# Shaping a nanobody against ABRACL

This site on the Costars family protein ABRACL posed a mixed chemical problem. A loop carrying greasy leucines and exposed backbone lay beside charged side chains and a helical surface. A binder had to cover the nonpolar parts while giving the polar groups partners in exchange for the water they lost.

Target sequence: MVLVSHPSRSSNVLRSAAPATERKRSASEKMNVEHEITLLVDEIRRLGSKNADGKTSVKFGVLFNDDKCANLFEALVGTLKAAKRKKIITFNGELLLQGVHDNVDVILLQE

Starting nanobody sequence: DVQLVESGGGSVQAGGSLRLSCAASGRDFSSLGIAWFRQAPGKEREFVVAILISDGDTSYADSVKGRFTISVDNAKDTVYLQMNSLKPEDTAVYYCAAFTMSPSGKVSFDYWGLGTQVTVSS

All structures and effects described here came from computational predictions assessed at the interface, and none was measured. Residues are numbered sequentially along each chain rather than by an antibody scheme.

In the starting model, the binder's CDR2 ran along target Glu94 and Leu95, with binder Asp55 and Asp57 forming salt bridges to target Lys81. CDR3 gathered around target Leu97 and made backbone hydrogen bonds to Val77 and Gln98, while framework Phe47 rested on target Val100 and His101. Each round applied swaps to the best design so far, called the reference.

## S59F + K106S

S59F + K106S was a predicted gain for binding. In CDR2, Ser59 had hydrogen-bonded to the backbone of target Glu94 and Leu95. Phe59 gave up those bonds but spread across target Asn92, Gly93, Leu95, Leu96, His101 and Val104. In CDR3, Lys106 had leaned on target Phe64, which Ser106 only grazed. The binder resettled, and its Leu52 left target Leu95.

Burying a broad ring plausibly outweighed the lost bonds, although this round could not separate the swaps. Both were carried into the new reference.

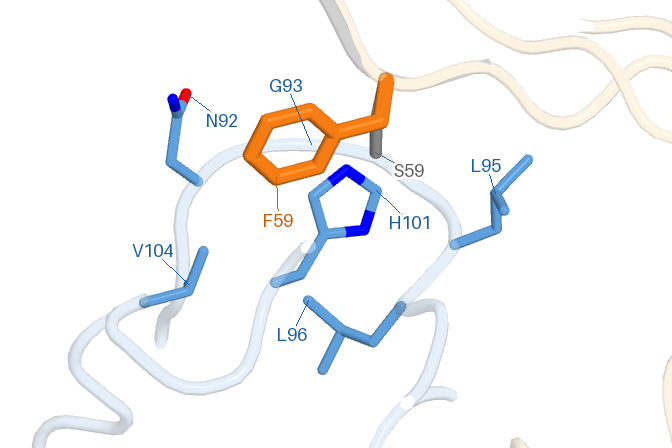
S59F near target Asn92, Leu95, Leu96 and His101, with the old binder overlaid on the new pose, the old side chain gray, the new one orange and target residues blue. Dashes in these pictures mark polar contacts in a single prediction; the text goes by what most predictions agree on, which may be fewer bonds.

## R27Y + V107Y

As a result of R27Y + V107Y, much predicted affinity was lost. Position 27 in CDR1 had no stable contact either way. Tyr107 still met target Leu97, as Val107 had, but binder Pro103 and Gly105 lost their backbone bonds to target Val77 and Gln98. The larger ring may have levered CDR3 out of place.

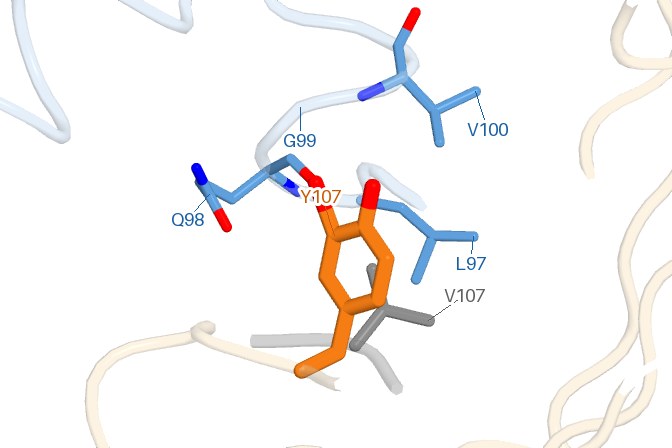
V107Y beside target Leu97, Gln98 and Val100.

## D55I + V107I

The binder was changed by D55I + V107I, and severe impairment of modelled binding followed. The complex could not be placed reliably. Isoleucine could not replace Asp55's salt bridge to target Lys81, and Ile107 added bulk where valine had met target Leu97. Either might have been responsible.

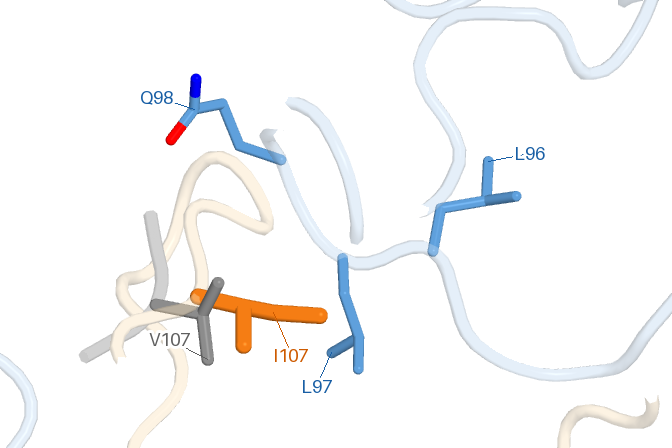
V107I overlaid on the earlier pose, near target Leu96, Leu97 and Gln98.

## S31P + T58L

The takeaway for S31P + T58L was that predicted binding deteriorated sharply. No dependable binding geometry emerged. Leucine lacked the hydroxyl with which binder Thr58 had bonded to target Glu94. Ser31 had made no lasting contact, though proline there could have distorted CDR1.

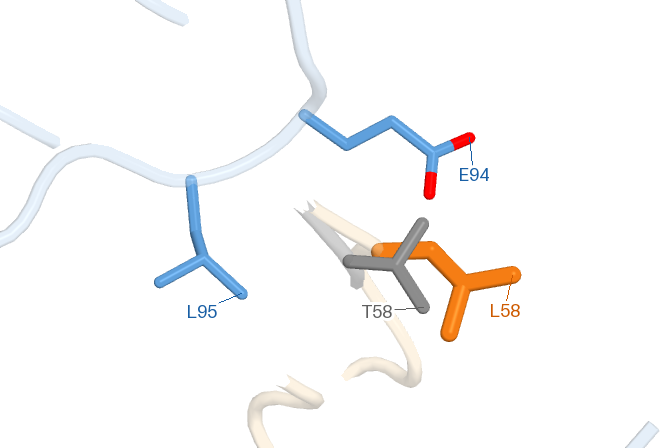
T58L overlaid on the earlier pose, beside target Glu94 and Leu95.

## S31L + F99P

A change was made to the binder, S31L + F99P, and the computed outcome was a steep decline in binding. The model again left the placement uncertain. Binder Phe99 had covered target Leu97, so proline removed an aromatic contact and constrained the backbone at the base of CDR3. That seemed a likelier cause than the swap at noncontacting Ser31.

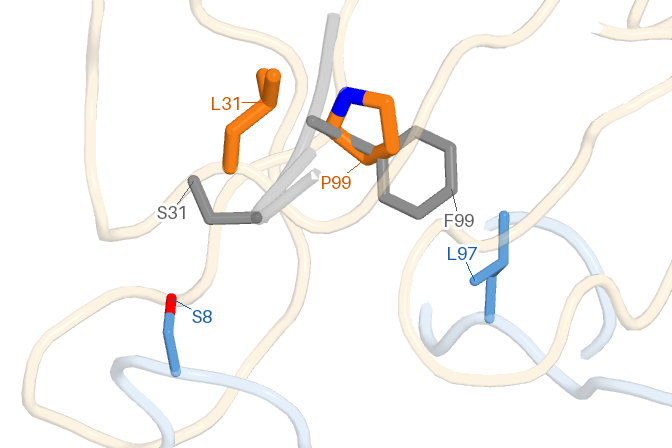
S31L + F99P overlaid on the earlier pose, with target Ser8 and Leu97.

## S54A + F59S

The S54A + F59S variant was predicted to engage the target less strongly than the reference did. Binder position 54 stayed out of steady contact. Ser59 recovered its bonds to the target backbone and Leu52 returned to target Leu95, but the ring's broad coverage was gone. The Asp55 salt bridge and Thr58's bond to target Leu95 also disappeared.

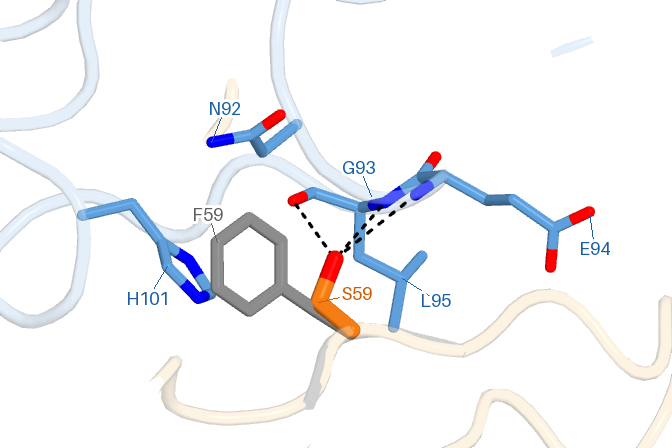
F59S near target Gly93, Glu94, Leu95 and His101, with the old binder overlaid on the new pose.

## S102N + G105Y

S102N + G105Y was a large loss for predicted binding. Binder position 102 had no stable partner before or after. Gly105 had made a backbone bond to target Gln98, whereas Tyr105 lay against target Ala75, Val77 and Gly78, and binder Pro103 lost its bond to Val77. The added surface apparently came at the expense of CDR3's backbone pairing.

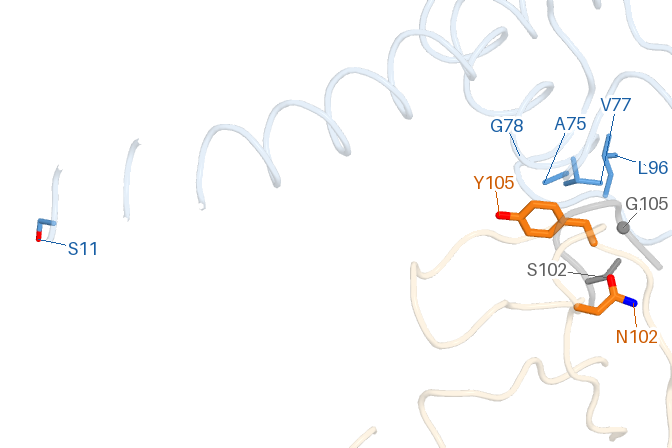
S102N + G105Y with target Ala75, Val77 and Gly78.

## F59Y + P103Q

As a result of F59Y + P103Q, predicted affinity was neither gained nor lost. Tyr59 covered the same target residues as phenylalanine. Gln103 preserved proline's contact with target Ala75 and its backbone bond to Val77, while contacts around target Leu95 and Leu97 were reshuffled. Both replacements seemed able to do their predecessors' jobs, and the reference stayed unchanged.

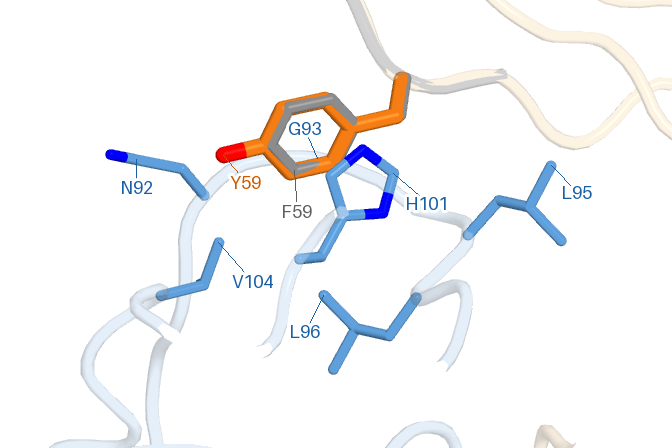
F59Y near target Asn92, Leu95, Leu96 and His101, with the old binder overlaid on the new pose.

## D57E + S104G

The binder was changed by D57E + S104G, and modelled binding was heavily impaired. No trustworthy complex was obtained. Binder Asp57 had paired with target Lys81 while sitting near the like charge of Glu94, and a longer acid may have upset that balance. Ser104 had only skimmed the target around Phe64 and Ala75, but glycine could have loosened CDR3.

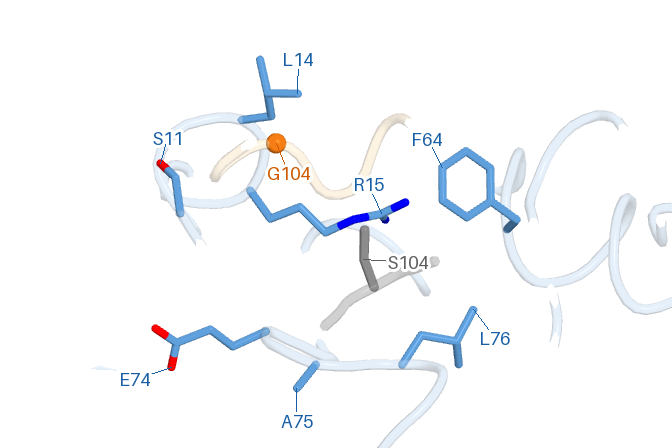
S104G overlaid on the earlier pose, near target Phe64, Glu74, Ala75 and Leu76.

## T58L + P103Y

For T58L + P103Y, the takeaway was that computed binding deteriorated. Leu58 kept the backbone bonds to target Glu94 and Leu95 but lost threonine's side-chain bond. Tyr103 lay against target Glu74 and Ala75 without the bond to Val77. Binder Gly105 also released target Gln98, and Met101 left Leu97, so both loops appeared less well anchored.

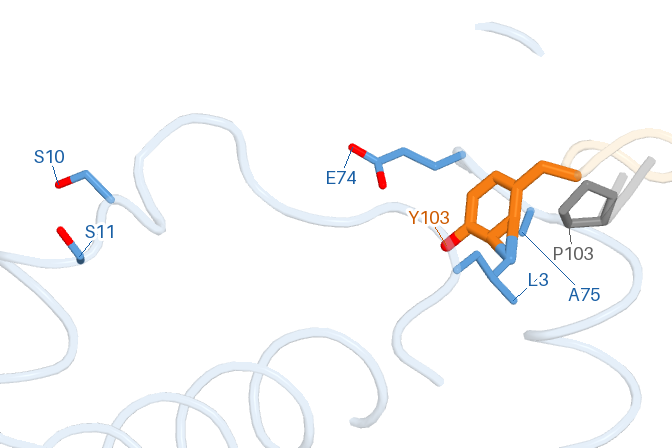
P103Y beside target Glu74 and Ala75.

## F59S + S104G

The change F59S + S104G brought a decline in predicted binding. Ser59 contacted only target Leu95, and Gly104 remained marginal, brushing target Phe64 and Glu74. Losing the ring was the simplest explanation. Because Gly104 allowed a defined complex here, suspicion in D57E + S104G fell more on Glu57.

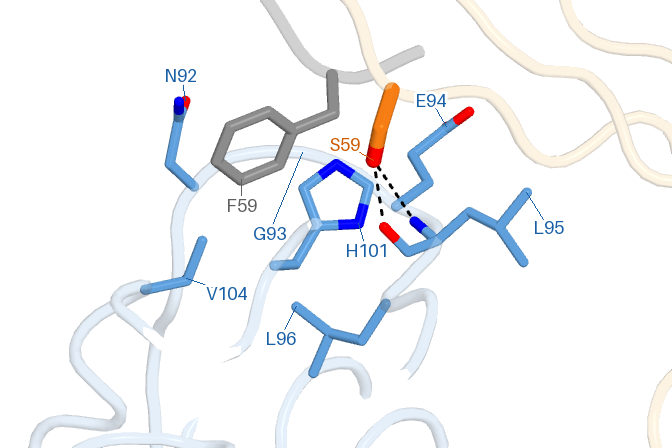
F59S with target Asn92, Leu95, Leu96, His101 and Val104.

## F59S + S104W

The F59S + S104W variant was expected to bind less strongly than the reference. Where Ser104 had hardly touched, Trp104 nestled against target Phe64, Cys69, Ala70, Phe73 and Leu76. This largely nonpolar patch suited an indole chemically, but any benefit did not offset the accompanying retreat of position 59 to target Leu95 alone.

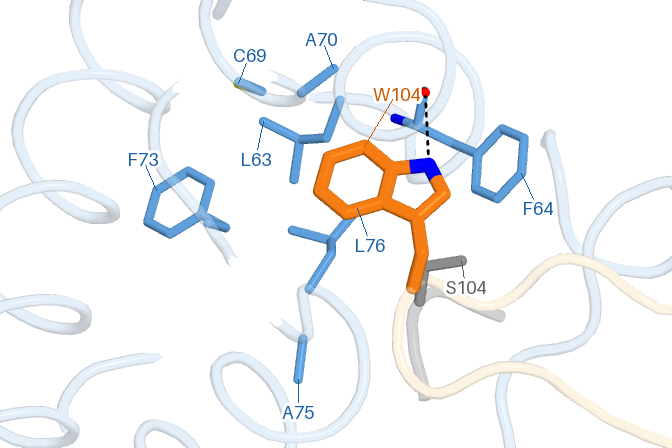
S104W among target Phe64, Cys69, Ala70, Phe73 and Leu76.

## F59S + S106T

F59S + S106T was a loss for modelled binding. Thr106 grazed target Phe64 and Gln98 just as serine had, while Ser59 again exchanged broad coverage for bonds to the backbone of target Glu94 and Leu95. With so mild a partner swap, this was the clearest hint that the ring at 59 mattered.

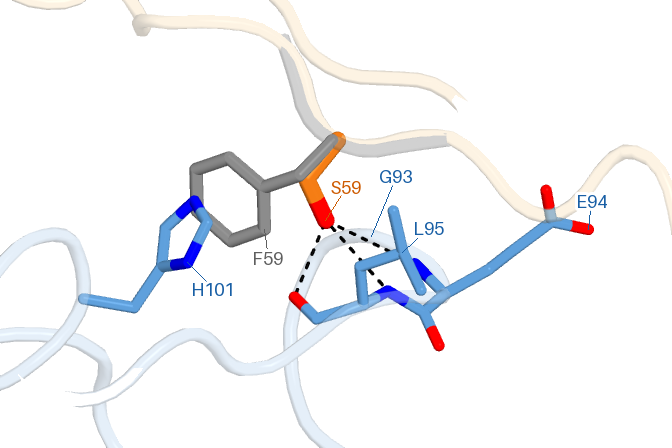
F59S near target Glu94, Leu95 and His101, with the old binder overlaid on the new pose.

## F59S + M101F

As a result of F59S + M101F, predicted affinity fell steeply. Ser59 hydrogen-bonded to target Leu95 and His101. Binder Phe101 met target Leu97 as methionine had, but Pro103 came away from target Ala75 and Val77. Disturbance of CDR3 may have compounded the loss of the ring at 59.

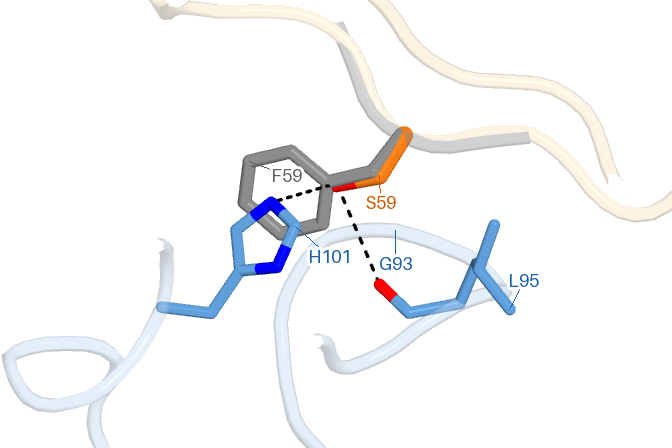
F59S near target Gly93, Leu95 and His101, with the old binder overlaid on the new pose.

## R27K + T58G

The binder was changed by R27K + T58G, and what followed was a major impairment of computed binding. Lys27, like arginine, found no stable partner. Gly58 retained backbone bonding to target Glu94 but lost both the side-chain bond to it and the backbone bond to Leu95. Extra flexibility may have weakened CDR2's pairing with the target loop.

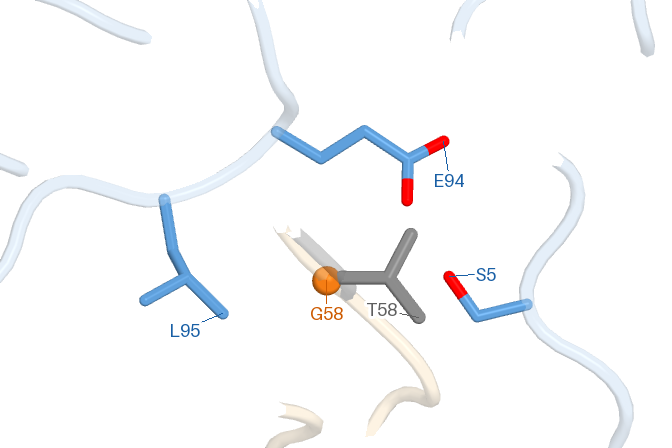
T58G beside target Glu94 and Leu95, with the old binder overlaid on the new pose.

## S31V + D57Y

With S31V + D57Y, predicted binding deteriorated badly. The binder had no convincing placement. Tyr57 removed a salt bridge to target Lys81 and may have been too bulky beside Glu94 and Leu95. An indirect effect of Val31 in CDR1 could not be excluded.

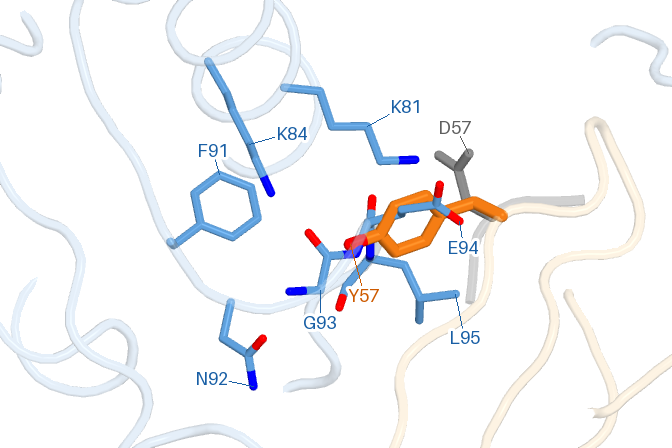
D57Y overlaid on the earlier pose, near target Lys81, Glu94 and Leu95.

## F59S + P103G

A change was made to the binder, F59S + P103G, and the modelled outcome was a decline in binding. Gly103 gave up proline's contact with target Ala75 but made backbone bonds to Leu76, Val77 and Gly78. Ser59 bonded to target Glu94 and Leu95 once more. The added polar contacts apparently could not replace the lost nonpolar ones.

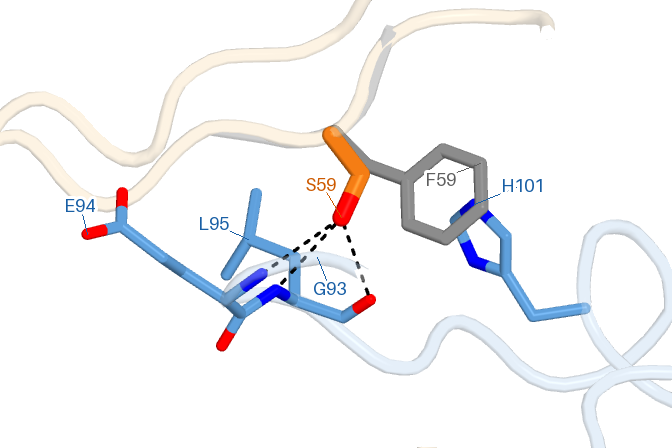
F59S near target Gly93, Glu94 and Leu95, with the old binder overlaid on the new pose.

## D57G + M101Y

The D57G + M101Y variant was predicted to engage the target more strongly than the reference did. Gly57 surrendered a salt bridge to target Lys81 but also removed the negative charge beside Glu94. Binder Tyr101 kept methionine's contact with target Leu97, extended onto Leu96 and hydrogen-bonded to its backbone. Binder Pro103 gained a backbone bond to target Gly78, while Thr58 and Phe59 lost their hold on Leu95.

Tyrosine's hydroxyl offered a bond that phenylalanine could not, and relief of charge repulsion may also have helped. Neither swap was tested alone, and both entered the new reference.

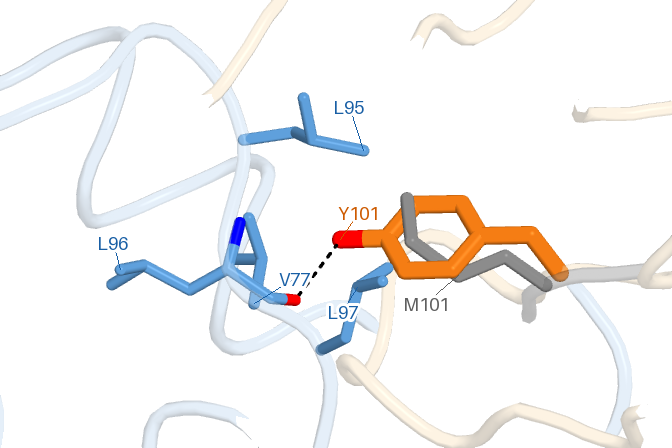
M101Y near target Val77, Leu96 and Leu97, with the old binder overlaid on the new pose.

## S106N + V107L

S106N + V107L was a severe loss for predicted binding. The complex could not be modelled with confidence. Binder Ser106 had been peripheral, whereas Val107 had sat directly against target Leu97. Every larger residue tried at 107 accompanied a large drop, suggesting a tight space, though each came with another swap.

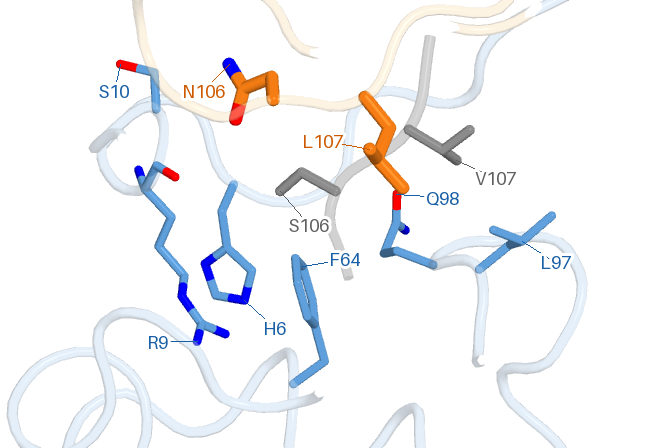
S106N + V107L overlaid on the earlier pose, near target Phe64, Leu97 and Gln98.

## What this target wanted from a binder

The best design carried S59F + K106S + D57G + M101Y. It had a confidently modelled interface and was predicted to bind better than the starting nanobody.

Final sequence: DVQLVESGGGSVQAGGSLRLSCAASGRDFSSLGIAWFRQAPGKEREFVVAILISDGGTFYADSVKGRFTISVDNAKDTVYLQMNSLKPEDTAVYYCAAFTYSPSGSVSFDYWGLGTQVTVSS

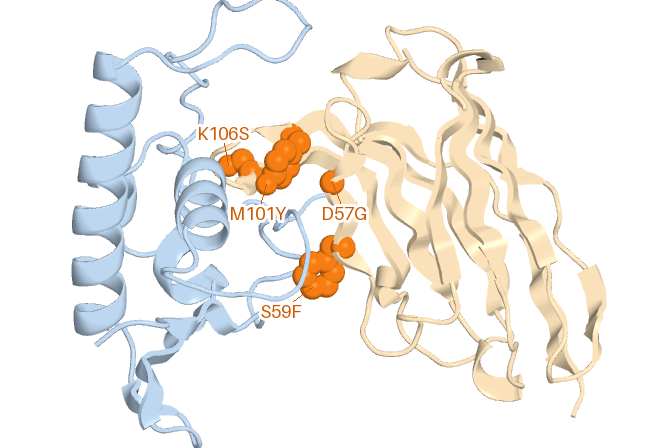
The final complex, with the target pale blue, the binder pale orange and side chains that differ from the start as orange spheres.

The predictions favored nonpolar cover over the target loop from Asn92 to Val104. On the binder, that meant an aromatic ring at 59, either phenylalanine or apparently tyrosine, and Tyr101 combining contact with a backbone hydrogen bond. Binder Phe99 and a compact Val107 held target Leu97, while Phe47 and Phe109 covered target Val100.

The favored polar anchors were binder Asp55 against target Lys81, Thr58 against target Glu94, and CDR3 backbone bonds from Pro103 and Gly105 to target Val77, Gly78 and Gln98. Small residues at binder positions 57 and 106 were compatible with the best result.

The predictions argued against serine at binder position 59, larger side chains at 57, 105 or 107, proline at 99, and replacing Asp55 or Thr58. Because swaps always came in pairs, these remained inferences. Across the rounds, new contacts tended not to pay when CDR3 lost its backbone pairing with the target.